# A nanobody against a RelE/ParE family toxin from Actinomyces

The surface this nanobody covered lay on a type II toxin-antitoxin RelE/ParE family toxin from Actinomyces. It combined a short stretch of strand with a helical face, where leucines and aromatic rings sat among aspartates and glutamates. All structures and binding effects described here were computed, and none was measured.

Target sequence: MSAEIVYSTDALVDLDEAWDFTVETSGDPDLAFQQVDALLEAVEGTRSYPLAGSRLDVVVGTPTDSRYVVAGRLLAVYSIEEHFIRVDRIFDTRQDWVSVLVRRG

Starting nanobody: EVQLVESGGGLVQPGGSLRLSCAASGFDFRQYFMSWVRQAPGKGLEWIGRIYFNGRAQYNPSLKSLVTISRDNSKNTLYLQMNSLRAEDTATYYCARDSRSGSYPGVSGLLYWGQGTTVTVSS

Numbering runs sequentially along each chain and follows no antibody scheme. In the starting model, the binder's CDR1 touched the target's strand and Leu40, CDR2 spread across the helical face around Asp16, Trp19 and Asp37, and CDR3 reached Glu4, Ile5 and Glu44.

## CDR2 beside the target's Asp16

The first design carried N54R in CDR2, and predicted binding was greatly improved. The binder's Asn54 had hydrogen-bonded to the target's Asp16 and rested against Trp19. Arginine made a salt bridge to Asp16 and lay along the target's Leu12 and Val13, probably benefiting from both its charge and its long aliphatic stem. The binder's Arg56 also gained a hydrogen bond to the Asp16 backbone, while its Tyr52 lost contact with Trp19. This design became the current lead.

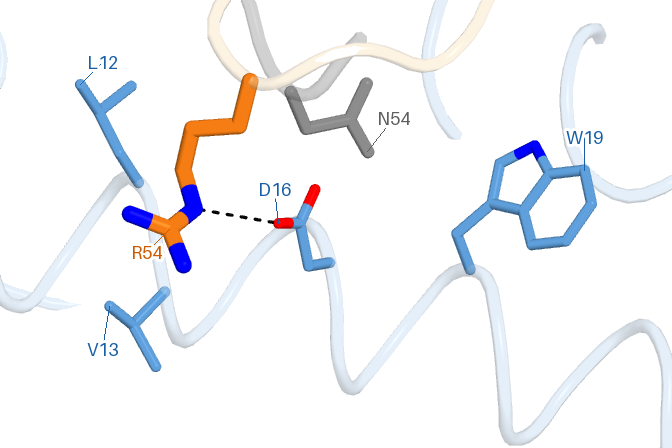
N54R is shown with the old side chain in gray, the new one in orange, and target residues Leu12, Val13, Asp16 and Trp19 in blue. Here and below, any dashes link polar atoms that lie close in one sampled model; some don't hold up in repeat predictions, and the text doesn't count them.

## CDR1 and CDR2 across the strand and helical face

F33D, in CDR1, sharply reduced predicted binding. The binder's Phe33 had leaned on the target's Leu40, and with aspartate the complex could not be modelled reliably. A carboxylate was probably a poor partner for leucine, especially on so acidic a face.

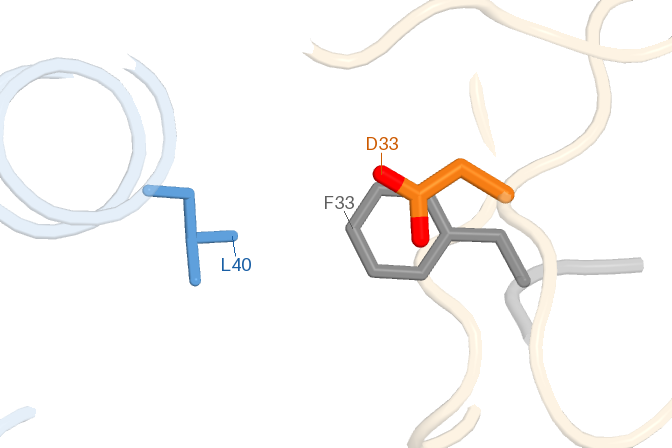
The binder's F33D mutation is shown beside the target's Leu40.

Predicted binding was also greatly reduced by Q31Y in the same loop. The binder's Gln31 had fitted against the target's Val6 and Tyr7 and hydrogen-bonded to the Tyr7 backbone. The tyrosine design had no dependable placement, perhaps because a rigid ring could not reproduce the amide's fit against the strand.

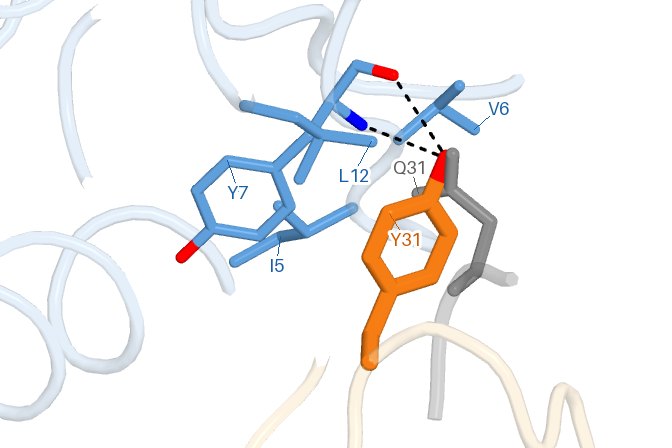
Q31Y is shown with target residues Ile5, Val6, Tyr7 and Leu12.

With R56Y in CDR2, predicted binding fell far below that of the current lead. The binder's Arg56 had formed salt bridges with the target's Asp16 and Asp20 while lying against its Trp19 and Phe33. Tyrosine might have suited those rings, but it offered the acids no positive charge, and the binding geometry became uncertain.

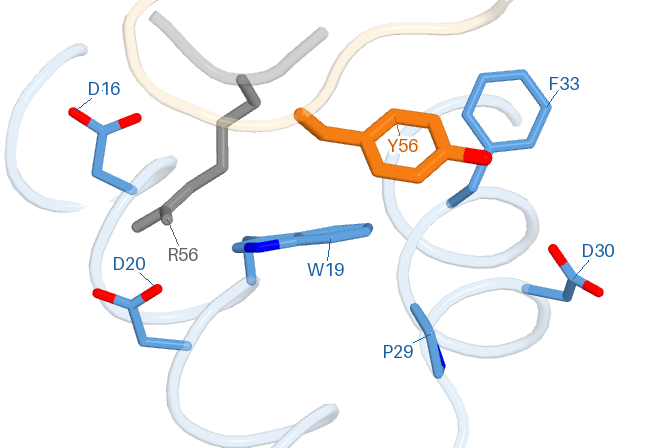
R56Y is shown among target residues including Asp16, Trp19, Asp20 and Phe33.

Back in CDR1, Q31L strongly reduced predicted binding and gave no trustworthy complex. Leucine is close to glutamine in size, but its side chain cannot hydrogen-bond. This suggested that the link to the target's Tyr7 backbone mattered more than simply filling the space.

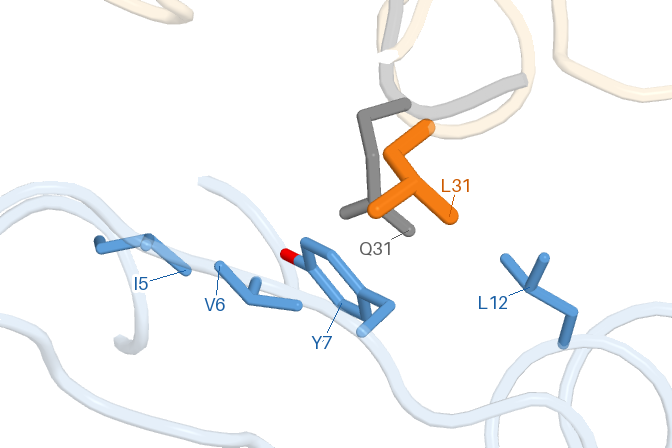
Q31L is shown beside the target's Ile5, Val6, Tyr7 and Leu12.

R54G removed a CDR2 side chain and reduced predicted binding. Glycine only grazed the target's Asp16, giving up arginine's salt bridge and its packing on Leu12 and Val13. The binder's Arg56 lost its own bridge to Asp16 as well, and a new contact between the binder's Arg30 and the target's Leu12 apparently did not compensate.

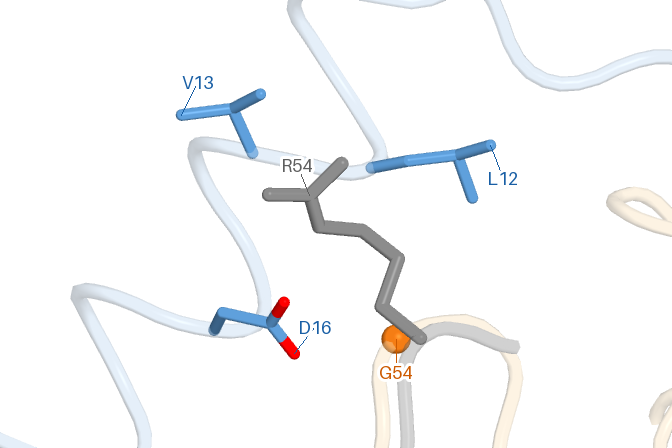
R54G is shown with target residues Leu12, Val13 and Asp16.

The CDR1 mutation Y32K reduced predicted binding too. The binder's Tyr32 had only brushed the target's Glu4, and lysine found no lasting partner, so the effect was probably indirect. The binder's Arg100 lost its bonds to the target's Glu4 and Ile5, although it also escaped the like charge of Arg47. Elsewhere, the binder's Arg50 gained a salt bridge to the target's Asp37, and its Tyr52 met Leu40.

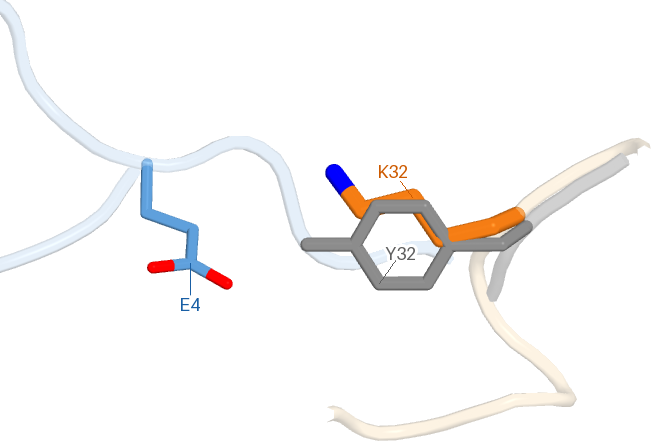
Y32K is shown near the target's Glu4.

## CDR2 at the acidic and aromatic patch

Predicted binding was greatly reduced by R56G. Glycine left nothing to reach the target's Asp16 and Asp20 or to cover its Trp19 and Phe33, and the nanobody could not be placed with confidence. Added loop flexibility may have contributed.

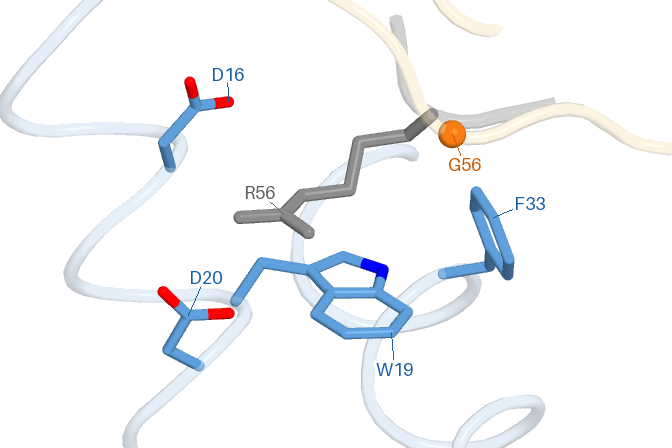
The R56G variant is laid onto the earlier design's pose, with target residues Asp16, Trp19, Asp20 and Phe33.

Reversing the charge with R56E likewise caused a large reduction in predicted binding. No reliable arrangement emerged. Glutamate retained some aliphatic length, but it would presumably have been repelled by the target aspartates that arginine had paired with.

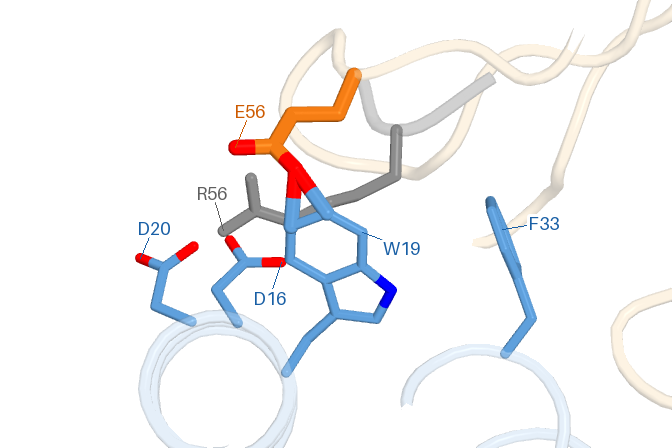
R56E is shown with the target's Asp16, Trp19, Asp20 and Phe33.

R56K improved predicted binding. Lysine kept the salt bridge to the target's Asp20 and the packing against its Trp19 and Phe33, though arginine's contacts with Asp16 were absent from this model. A positive charge on a long stem seemed to be what the patch required, but the contacts did not explain why lysine did better than arginine. The current lead now carried N54R and R56K.

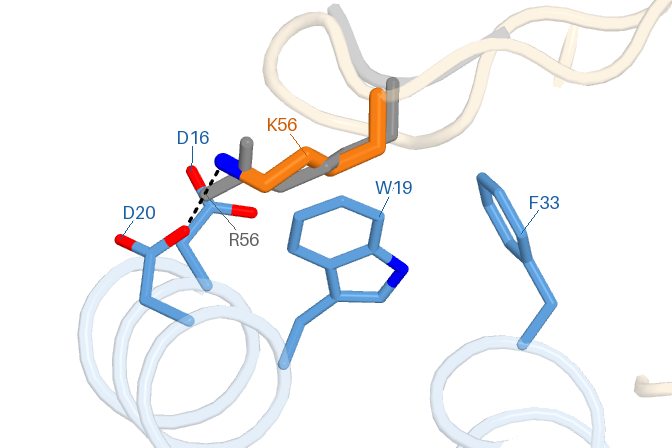
R56K is shown among target residues Asp16, Trp19, Asp20 and Phe33.

## CDR3 and CDR1 around the strand

In CDR3, R100F reduced predicted binding. The binder's Arg100 had made a salt bridge to the target's Glu4 and a hydrogen bond to the Ile5 backbone. Phenylalanine lay instead against the target's Asp37, Leu40 and Glu41, a largely acidic setting that may have suited a ring poorly. The binder's Phe53 lost contact with Leu40 and its Ser101 with Glu44, although its Lys56 gained a bridge to Asp16.

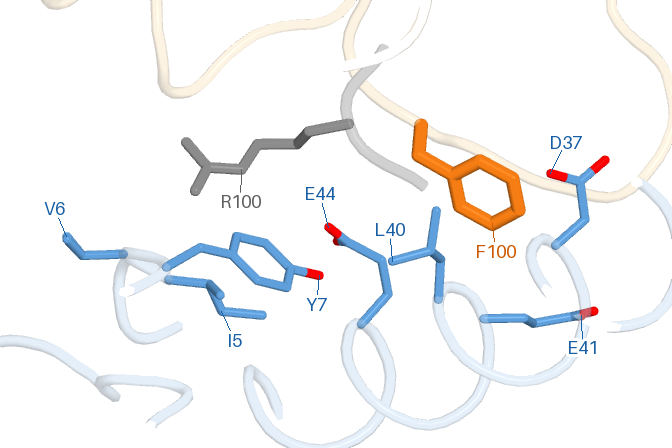
R100F is shown with target residues including Ile5, Asp37, Leu40, Glu41 and Glu44.

Predicted binding was reduced with R100Y as well. Tyrosine made the same exchange, leaving the target's Glu4 and Ile5 for Asp37, Leu40 and Glu41, and the binder's Ser101 again came away from Glu44. Adding a hydroxyl apparently did not offset the cost of a bulky ring here.

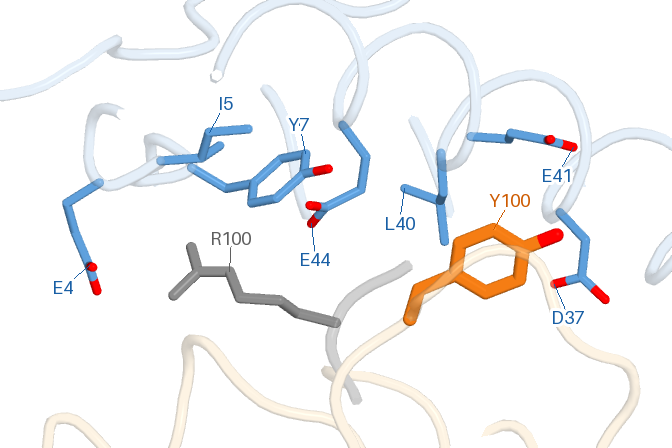
R100Y is shown with target residues including Glu4, Ile5, Asp37, Leu40, Glu41 and Glu44.

Q31V, in CDR1, left predicted binding far below that of the current lead. The short, branched valine made only glancing contact with the target's Leu12, and glutamine's packing and hydrogen bond along the strand were gone. The binder's Phe53 also lost the target's Tyr7, suggesting that the disturbance spread into CDR2.

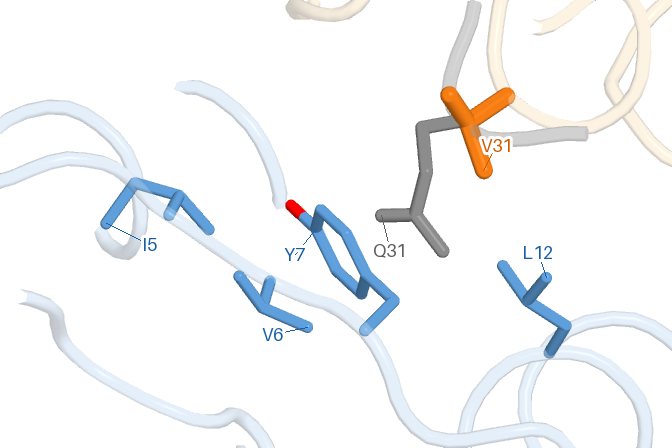
Q31V is shown with target residues Ile5, Val6, Tyr7 and Leu12.

At the same position, Q31W greatly reduced predicted binding. Tryptophan did lie against the target's Tyr7 and Leu12, but it lacked the Val6 contact and the backbone hydrogen bond. In CDR2, Lys56 gained packing on the target's Asp16 while Arg54 lost Val13. As with the other replacements for Gln31, hydrophobic surface seemed no substitute for a well-placed amide.

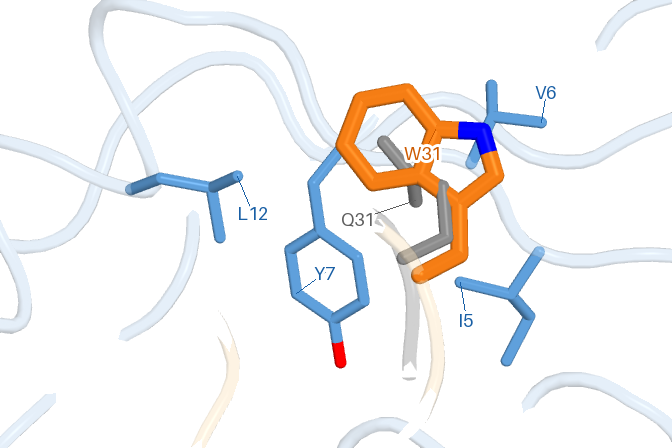
Q31W is shown beside the target's Ile5, Val6, Tyr7 and Leu12.

With R100P in CDR3, predicted binding was improved. Proline gave up arginine's bonds to the target's Glu4 and Ile5 and only skimmed Tyr7 and Leu40, while the binder's Phe53 lost its Leu40 contact. These contacts did not account for the gain. Proline may have held the loop in a useful shape without the bulk of an aromatic ring. The mutation joined N54R and R56K in the current lead.

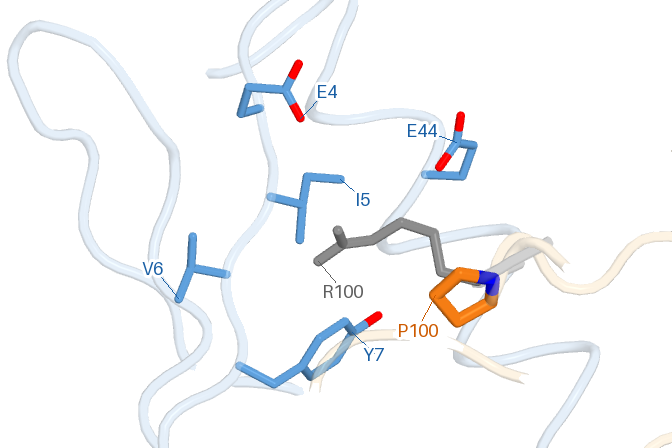
R100P is shown with target residues Glu4, Ile5, Val6, Tyr7 and Glu44.

## CDR2 on the helical face

F53D reduced predicted binding severely. The binder's Phe53 had nestled among the target's Tyr7, Leu12 and Leu15, and the aspartate design yielded no credible complex. The likely cost was losing that packing while placing a charge against a hydrophobic patch.

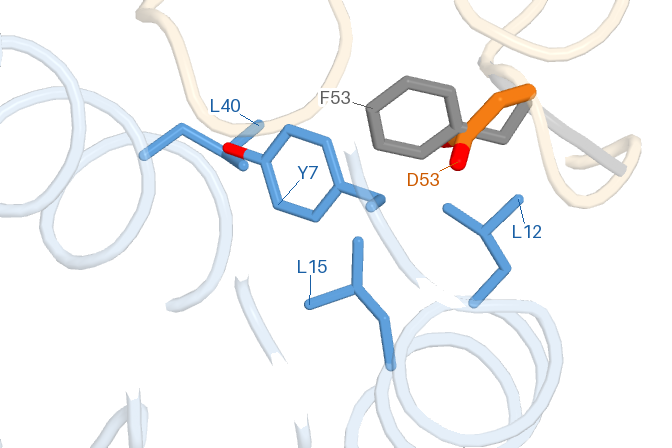
The F53D variant is laid onto the earlier design's pose, with target residues Tyr7, Leu12, Leu15 and Leu40.

A large reduction in predicted binding also followed K56S. In the current lead, Lys56 bridged to both Asp16 and Asp20 of the target and rested on its Trp19 and Phe33. Serine, short and neutral, could presumably do neither job, and the nanobody's position became uncertain.

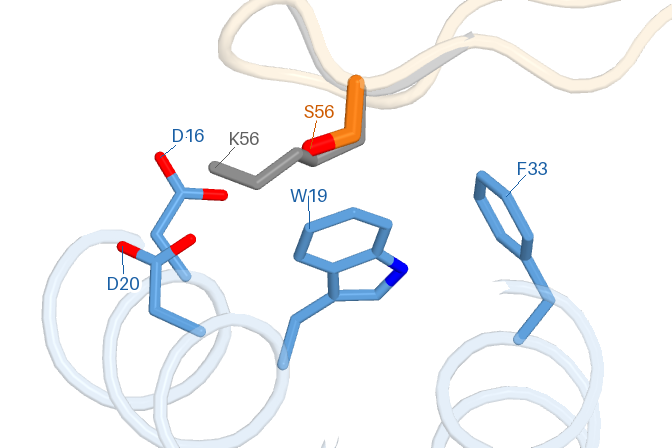
The K56S variant is laid onto the earlier design's pose, with target residues Asp16, Trp19, Asp20 and Phe33.

## The interface as a whole

The best design combined N54R, R56K and R100P. Its interface was modelled with confidence, and its predicted binding was greatly improved over the start.

Final nanobody: EVQLVESGGGLVQPGGSLRLSCAASGFDFRQYFMSWVRQAPGKGLEWIGRIYFRGKAQYNPSLKSLVTISRDNSKNTLYLQMNSLRAEDTATYYCARDSPSGSYPGVSGLLYWGQGTTVTVSS

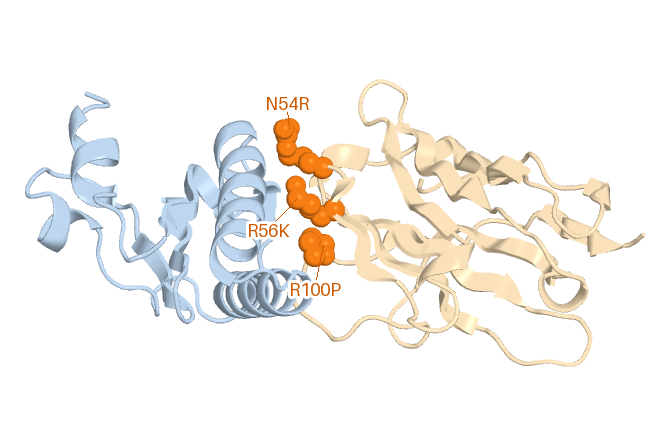
The whole final complex is shown with the target in pale blue, the binder in pale orange, and the side chains that differ from the start as orange spheres.

The predictions favored long, positively charged CDR2 side chains that could pair with the target's acids while covering the hydrophobic surface beside them. That meant arginine at binder position 54, facing Asp16, and lysine ahead of arginine at 56, facing Asp16, Trp19 and Asp20. They also favored glutamine at 31 for its hydrogen bond to the target's strand, and phenylalanine at 33 and 53 against the target's leucines, although only aspartate was tried in their place. At binder position 100, proline was preferred despite making little contact. The binder's Tyr52, Gln58 and Ser101 also lined the interface but were never varied.

The changes to avoid, on these predictions, were neutral or acidic residues at binder position 56, aliphatic or aromatic replacements at 31, and aspartate at 33 or 53. Glycine at 54, lysine at 32 and aromatic rings at 100 carried smaller but clear predicted costs.